Interviewer: The starting design is an antibody Fv: VH: QVQLQESGPGLVKPSQTLSLTCSFSGFSLSDKFSGSGWIRQPSGKGLEWLAHILGIGKKYYNPSLKSRLTISKDTSKNQVSLKITSVTAADTAVYFCAHNNLRRPIFDYWGQGTLVTVSS VL: DIQMTQSTSSLSASVGDRVTITCRASQSVKGLLNWYQQKPGKAVKLLIYYADNLQSGVPSRFSGSGSGTDYTLTISSLQQEDFATYFCQQSDVYPLTFGQGTKLEIK

Its target is the Big-1 domain of Citrobacter freundii intimin: ITEIKVDKTIATADNKDTIEYTVKVMKGGNPISGQKVTFSKDFGTLNKTEATTDQNGYATVKLSSGTPGKAIVSAKVSEVNTEVKAATVEFF

Modelled complex:
Amino acid sequence: ITEIKVDKTIATADNKDTIEYTVKVMKGGNPISGQKVTFSKDFGTLNKTEATTDQNGYATVKLSSGTPGKAIVSAKVSEVNTEVKAATVEFF
Amino acid sequence: QVQLQESGPGLVKPSQTLSLTCSFSGFSLSDKFSGSGWIRQPSGKGLEWLAHILGIGKKYYNPSLKSRLTISKDTSKNQVSLKITSVTAADTAVYFCAHNNLRRPIFDYWGQGTLVTVSS
Amino acid sequence: DIQMTQSTSSLSASVGDRVTITCRASQSVKGLLNWYQQKPGKAVKLLIYYADNLQSGVPSRFSGSGSGTDYTLTISSLQQEDFATYFCQQSDVYPLTFGQGTKLEIK
Repeated sequence: ITEIKVDKTIATADNKDTIEYTVKVMKGGNPISGQKVTFSKDFGTLNKTEATTDQNGYATVKLSSGTPGKAIVSAKVSEVNTEVKAATVEFF
Repeated sequence: QVQLQESGPGLVKPSQTLSLTCSFSGFSLSDKFSGSGWIRQPSGKGLEWLAHILGIGKKYYNPSLKSRLTISKDTSKNQVSLKITSVTAADTAVYFCAHNNLRRPIFDYWGQGTLVTVSS
Repeated sequence: DIQMTQSTSSLSASVGDRVTITCRASQSVKGLLNWYQQKPGKAVKLLIYYADNLQSGVPSRFSGSGSGTDYTLTISSLQQEDFATYFCQQSDVYPLTFGQGTKLEIK
């Protein structure tokens, strides 16, 4: 995992508005298809906690919340313990 | 078409309060995450972010100036204002207002800037 | 505070050249890096947001790339109207901070 990208950093705390997180999984400079990525959060609700990379090495999840607050989503590849943190986001 | 126009005093004496107003069209601060803010550029120098405010009323200030800055909005007039207290020659700059839109701290539309000189 | 460094303050080039301008952050900005164009007497113009997204109305000869701490703006075939000063800016951590600028001049 090189980086977790966000599509925005602020959303409404209405359980409908979402922030989309995208990871790309690379090995030796090549994208890895079919790789399971595990997502975690310290706040809010993820639509899923695992996603599988596509043919270009991308996996995505969405975060929402019904309560205002700040959140950090993290991702890791399966049994590799290297965890990457996304930018802090805020629900209002 | 988003448009922003800065209005300021041109000349301010040291120790006084600098007041700036940004008037805009093409967006509304009644939109929750539409916002406007201020960036300045001293002559021959880089850009410095000062503050911005969102339609929901959330305010963000540069901590290096935070005790001197007050940002406010008037949603009915489509205006955002900035005050800087206790000015010195170091506050001489071109002041820009800019739209901070779409839930991102990105300045996608800017005014042309207004020069403020702090001089005795 | 995140320091943004544009190692080249001035760059000379000719119309038709491929130009690359670099920006380095003092820590990862997680792809939240924007590029702006400034010309004297004109409003500053957003070119690229979040590292590699082209702003609407910006010519396709402009592109951005990078991740973590290292980002680049590329102009694939320089035009006369592209002579300007270019700034990077990070959106990851407050205070929002800008690079000092790279002035692109006619050779």

How does it sit?

Designer: All structures and outcomes here are computed, not measured. Binder residues carry HC or LC, for heavy or light chain, and are numbered sequentially along each; unlabelled residues are the target's.

HC Phe33 covers Ile10, Ala11, Thr12 and Phe92, and HC Ile56 and HC Lys58 also meet Phe92. In CDR-H3, HC Arg103 pairs its backbone with Thr9 and Ile10 and salt-bridges Asp17, while HC Arg104 hydrogen-bonds to Asp7's backbone. LC Lys30 rests against Ala86 and Ala87, the LC Gly31 and LC Gly68 backbones bond to Glu3, and LC Asp52 salt-bridges Lys5.

Interviewer: Verdict on LC D52F with LC D92I?

Designer: Predicted to be strongly detrimental. Phenylalanine cannot keep the salt bridge to Lys5, a plausible cause, though LC Asp92, at the edge of Ala87, changes too. No reliable pose emerges.

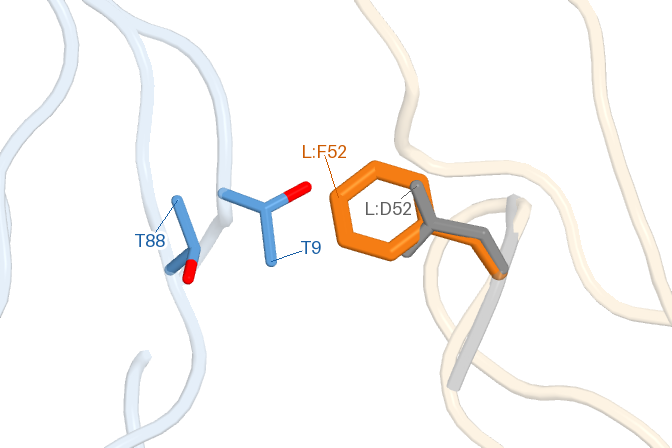
LC D52F near target Thr9 and Thr88, old binder overlaid on the new pose, with the old side chain gray, the new orange and target residues blue. The close-ups each come from a single predicted structure, whose polar contacts are dashed; the discussion ignores those that don't recur across predictions.

Interviewer: Do HC F33S, K58Y, Y60D and R104Q do anything to binding?

Designer: Yes, they greatly weaken predicted binding, leaving the placement uncertain. Losing the ring over Ile10 and Phe92, or the arginine reaching Asp7, could be responsible.

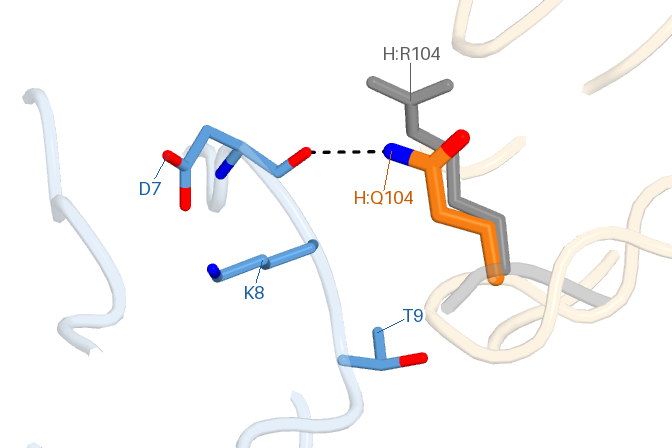
HC R104Q with target Asp7, Lys8 and Thr9.

Interviewer: Would HC R103D and R104H with LC V29K and K30L outcompete the running best?

Designer: No, it is expected to lose badly, with no settled pose. Aspartate puts a negative charge where arginine paired with Asp17, so repulsion may contribute.

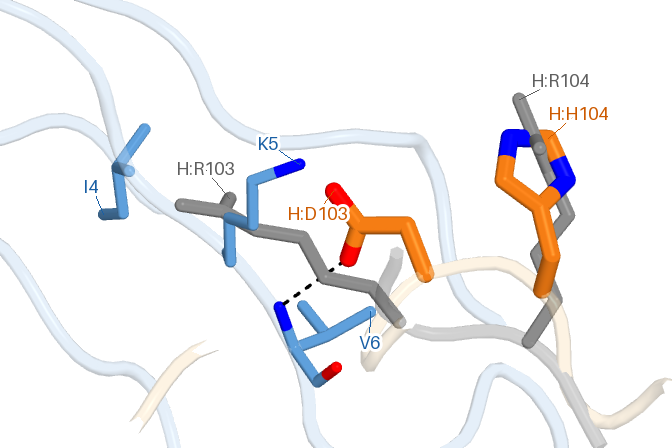
HC R103D and R104H, overlaid on the new pose, with target Ile4, Lys5 and Val6.

Interviewer: Verdict on HC K32R and P105S with LC G31S?

Designer: Beneficial in the prediction, so this becomes the running best. HC Arg32 hydrogen-bonds to the backbone of Phe92, a residue lysine only grazed. LC Ser31 keeps the backbone bond to Glu3, adds another through its hydroxyl and contacts Lys5. Either gain could matter; HC Ser105, like proline, just brushes Thr9.

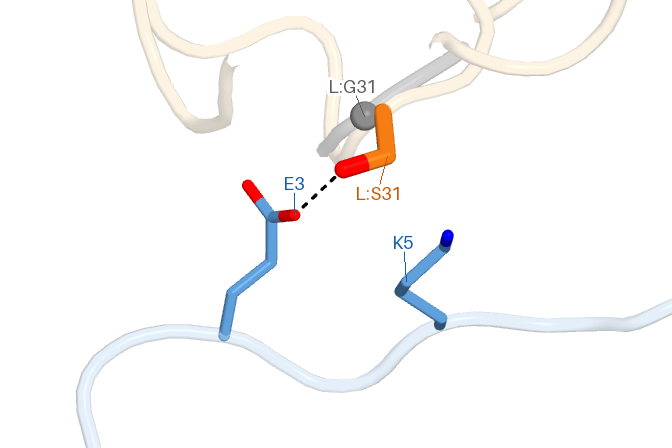
LC G31S with target Glu3 and Lys5.

Interviewer: Do HC I56F and K58T with LC Y50D and D92M affect binding?

Designer: Yes, modelled binding falls sharply, without a trustworthy pose. LC Tyr50 lay against Asp7, which might repel an aspartate, and the packing around Phe92 may also suffer.

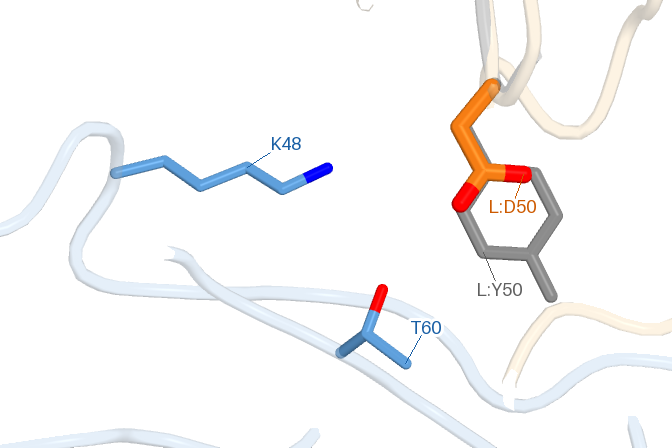
LC Y50D, overlaid on the new pose, with target Lys48 and Thr60.

Interviewer: Would HC F33L, S34V and L102A outcompete the running best?

Designer: No, the prediction is a heavy loss. Alanine shortens a side chain that pressed on Ile10, but the pose is too uncertain to establish a cause.

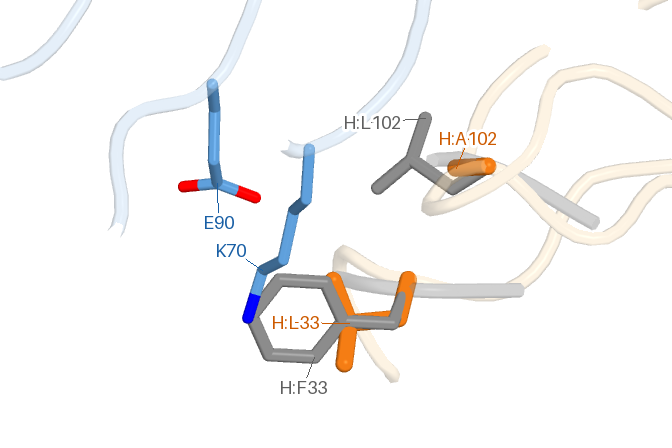
HC F33L and L102A, overlaid on the new pose, with target Lys70 and Glu90.

Interviewer: Verdict on HC R32K, K58E and L102A with LC K30Y?

Designer: Neutral, as computed. HC positions 32 and 58 let go of Phe92, and HC Ala102 scarcely reaches Ile10. Tyrosine keeps the Ala86 and Ala87 contacts, and new packing on Thr9 and Thr12 may offset the losses.

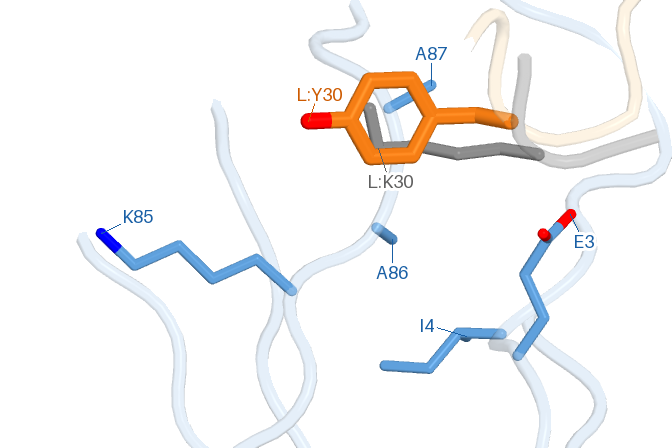
LC K30Y with target Lys85, Ala86 and Ala87.

Interviewer: Do HC I56V, R103T and R104Y with LC L32N change binding?

Designer: Yes, it is predicted to be far weaker, in a different pose. The replaced CDR-H3 residues leave Asp17 and the stretch from Asp7 to Ile10 for a patch around Pro68, suggesting the arginines help position the antibody.

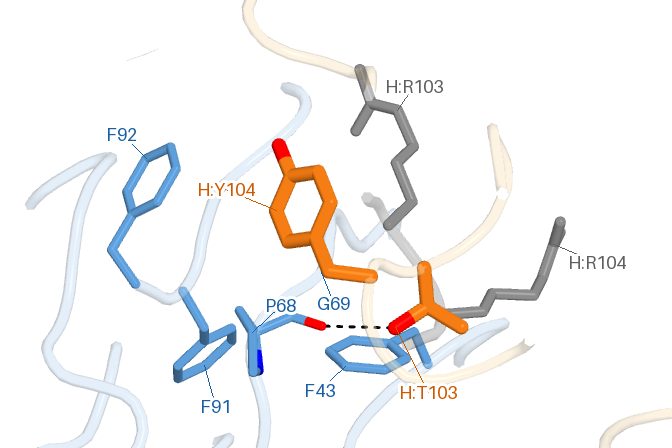
HC R103T and R104Y, overlaid on the new pose, with target Phe43, Pro68 and Phe92.

Interviewer: Would HC R32M with LC L32Y and Y50V beat the running best?

Designer: No, it is expected to trail far behind. Methionine cannot reproduce arginine's bond to Phe92, and valine offers Asp7 less surface than tyrosine. Without a dependable pose, these remain possibilities.

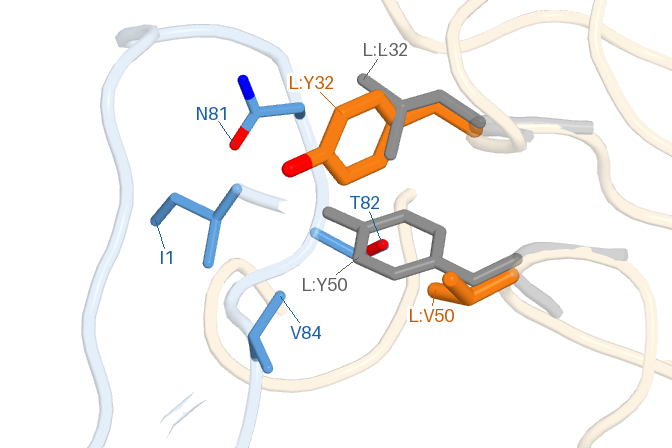
LC L32Y and Y50V, overlaid on the new pose, with target Ile1, Asn81 and Val84.

Interviewer: Verdict on HC S105P with LC K30H and S31G?

Designer: Predicted neutral. The hydroxyl bond to Glu3 goes, but LC His30 bonds to Glu3 through its backbone while still covering Ala86 and Ala87, perhaps compensating.

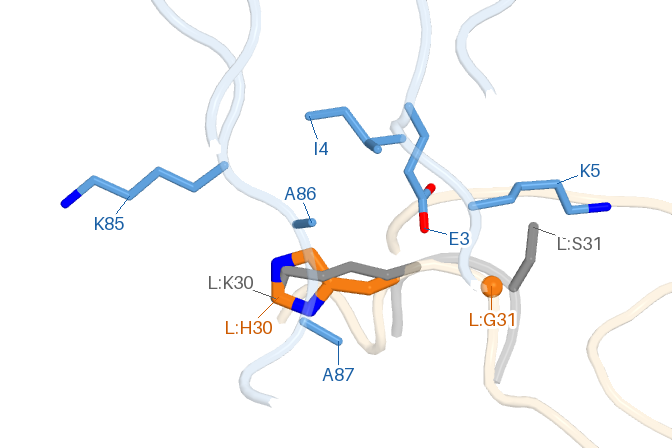
LC K30H and S31G with target Glu3, Lys5, Ala86 and Ala87.

Interviewer: Do HC L54I and LC D92N do anything at all?

Designer: Yes, they slightly strengthen predicted binding and are carried forward. HC Ile54 loses a marginal Phe92 contact, and LC Asn92 still only skims Ala87. LC Lys30 gains a bond to Lys85's backbone, so the benefit may be indirect.

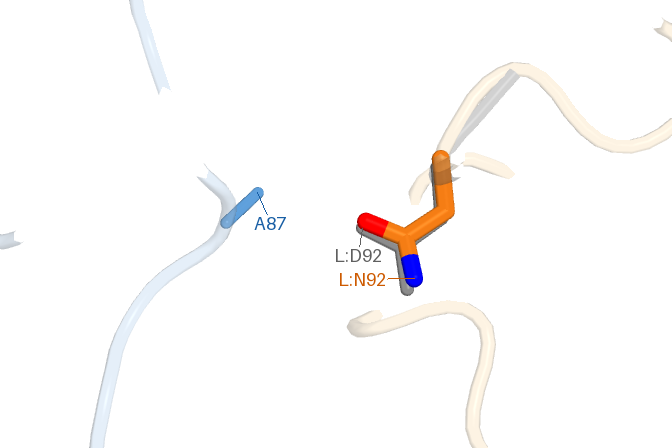
LC D92N with target Ala87.

Interviewer: Would HC R32K with LC K30Y and S31G outcompete this running best?

Designer: No, it is predicted to lose. Side-chain hydrogen bonds to Thr12, Phe92, Lys85 and Glu3 disappear, and heavy-chain packing thins. A new backbone bond from LC Tyr30 to Glu3 apparently falls short of replacing them.

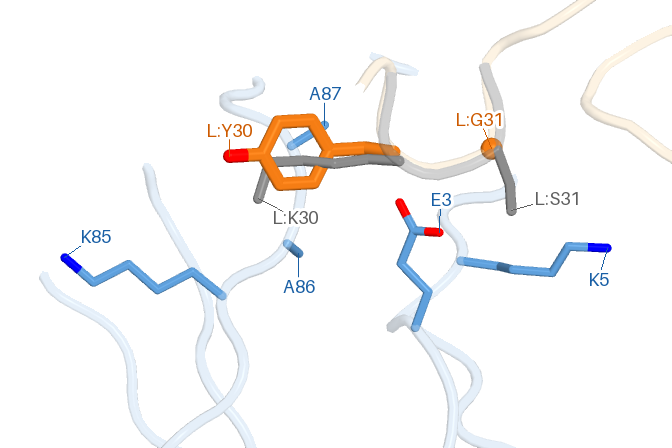
LC K30Y and S31G with target Glu3, Lys5 and Lys85.

Interviewer: Verdict on LC K30N and S31G?

Designer: Detrimental, as modelled. The shorter asparagine keeps Ala87 but loses Lys85 and Ala86, while glycine gives up Lys5 and the hydroxyl bond to Glu3. That seems to outweigh a new salt bridge between HC Lys58 and Glu90.

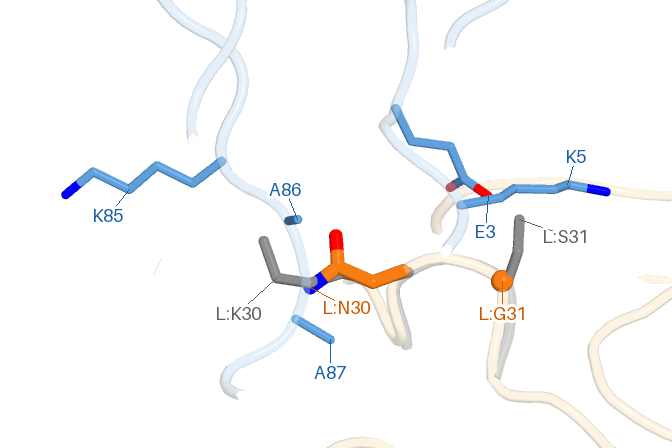
LC K30N and S31G with target Glu3, Lys85 and Ala87.

Interviewer: Do HC R32K and K58R with LC K30P and Y94L alter binding?

Designer: Yes, computed binding weakens greatly. HC Arg58 gains a salt bridge to Glu90, but HC Lys32 lacks arginine's hydrogen bonds, and proline leaves Lys85, Ala86 and Ala87 for Glu3. Both chains probably lose grip.

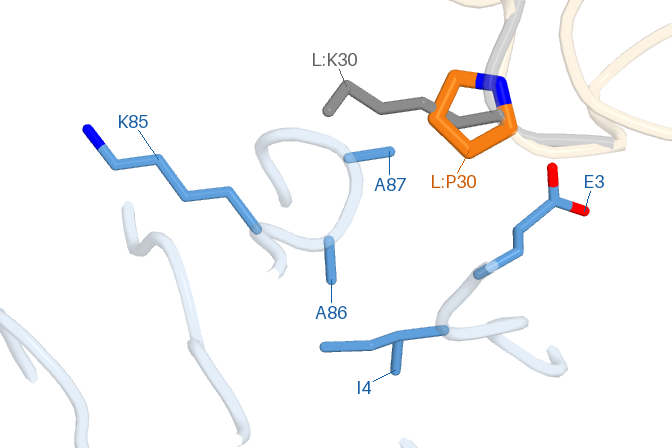
LC K30P with target Glu3, Ala86 and Ala87.

Interviewer: Would HC S105T with LC S31Y outcompete the running best?

Designer: Plausibly not; they look evenly matched in the prediction. Tyrosine trades serine's hydrogen bonds for broad packing on Glu3, Ile4 and Lys5, while LC Ser28 picks up a bond to Glu3. HC Thr105 stays marginal at Thr9.

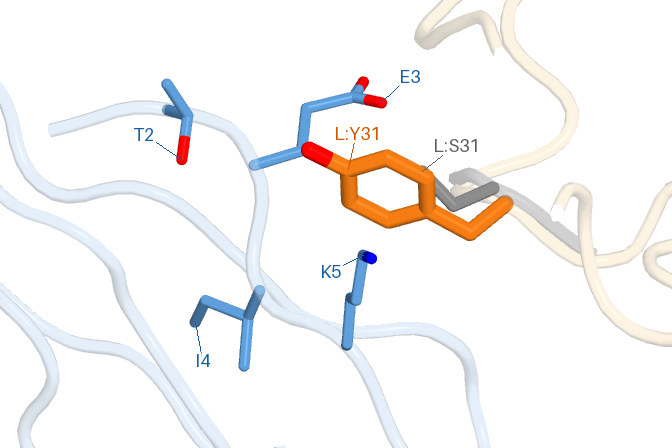
LC S31Y with target Glu3, Ile4 and Lys5.

Interviewer: Verdict on HC R32K, L102V and S105P with LC K30H?

Designer: Predicted detrimental. HC Lys32 drops the bonds to Thr12 and Phe92, and histidine the bond to Lys85. Valine draws back from Ile10, and HC Arg103 loses its backbone pairing there. The cost may be shared.

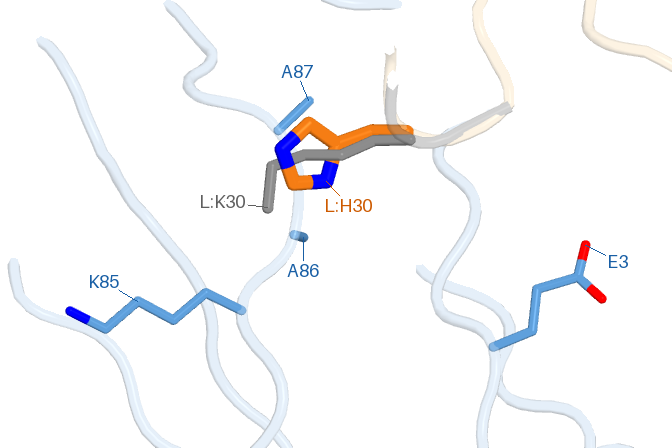
LC K30H with target Lys85, Ala86 and Ala87.

Interviewer: Do HC K58R and R103Y do anything to binding?

Designer: Yes, predicted binding drops steeply, and no convincing pose remains. Tyrosine cannot salt-bridge Asp17, a likely factor, though the substitution beside Phe92 may contribute.

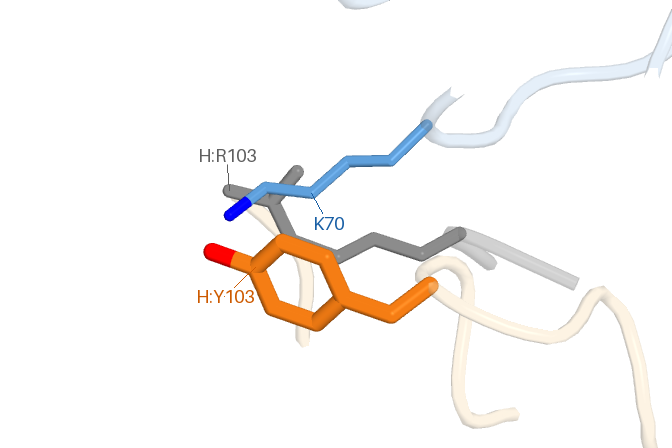
HC R103Y, overlaid on the new pose, with target Lys70.

Interviewer: Would HC F33L, S34V and L102A with LC L96W outcompete the running best?

Designer: Yes, it is expected to, and it takes over. Leucine keeps Ile10 and Phe92 but releases Ala11 and Thr12, and alanine eases off Ile10. HC Arg103 now hydrogen-bonds to Thr12 and HC Ser105 to Thr9, perhaps because smaller neighbours let CDR-H3 settle.

The same heavy-chain trio fared badly earlier, without LC L96W, HC L54I or LC D92N, so context matters. Neither LC Trp96 nor HC Val34 steadily touches the target. Tryptophan might support the loops from within, but the contacts cannot explain the reversal.

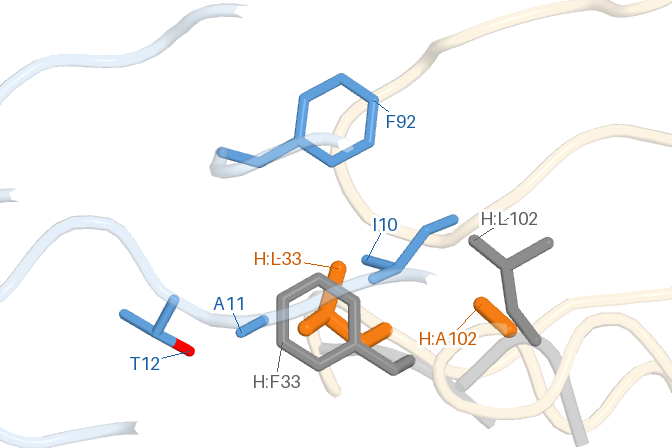
HC F33L and L102A with target Ile10, Ala11, Thr12 and Phe92.

Interviewer: Verdict on HC L33F and R103Y with LC K30Y?

Designer: Detrimental, by prediction. HC Tyr103 keeps the backbone pairing but loses Asp17 and Thr12, and LC Tyr30 loses lysine's bonds to the Lys85 and Ala86 backbones. The wider aromatic packing seems not to repay those polar contacts.

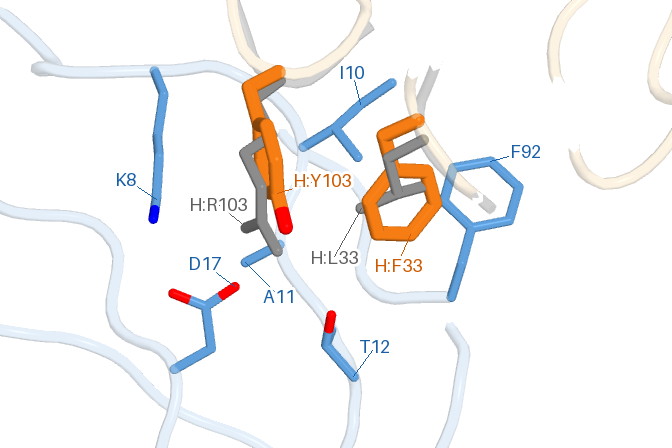
HC R103Y and L33F with target Ile10, Thr12, Asp17 and Phe92.

Interviewer: Which design is best overall?

Designer: The one carrying HC K32R, F33L, S34V, L54I, L102A and P105S with LC G31S, D92N and L96W. It has a confidently modelled interface and is predicted to bind far better than the start: VH: QVQLQESGPGLVKPSQTLSLTCSFSGFSLSDRLVGSGWIRQPSGKGLEWLAHIIGIGKKYYNPSLKSRLTISKDTSKNQVSLKITSVTAADTAVYFCAHNNARRSIFDYWGQGTLVTVSS VL: DIQMTQSTSSLSASVGDRVTITCRASQSVKSLLNWYQQKPGKAVKLLIYYADNLQSGVPSRFSGSGSGTDYTLTISSLQQEDFATYFCQQSNVYPWTFGQGTKLEIK

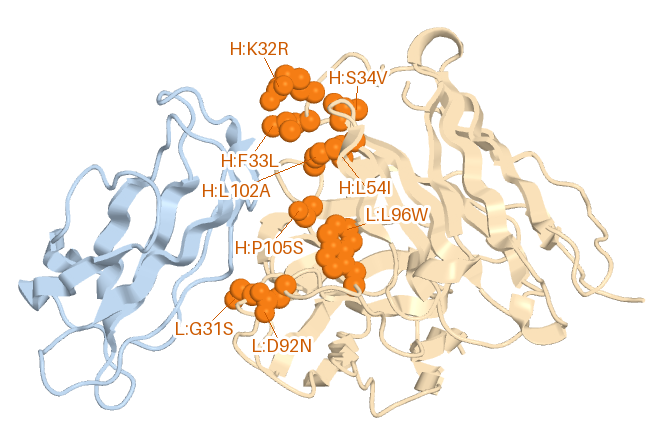
The final complex, target pale blue and binder pale orange, with side chains that differ from the start as orange spheres.

Interviewer: What does this target want from a binder?

Designer: The predictions favor a CDR-H3 backbone paired with Thr9 and Ile10, with HC Arg103 reaching Asp17 and Thr12 and a small hydroxyl at HC position 105. Around Phe92, they favor hydrogen bonding from HC Arg32 and hydrophobic side chains at HC positions 33 and 56. On the light chain, they favor a long donor, LC Lys30, for the Lys85 and Ala86 backbones, serine or tyrosine at LC position 31 beside Glu3, LC Tyr50 against Asp7, and acidic LC Asp52 opposite Lys5.

They disfavor variants that replace the CDR-H3 arginines, put acids beside Asp7 or Asp17, or exchange salt bridges for aromatic bulk. Because the substitutions come in groups, each preference is an inference that may depend on the surrounding residues.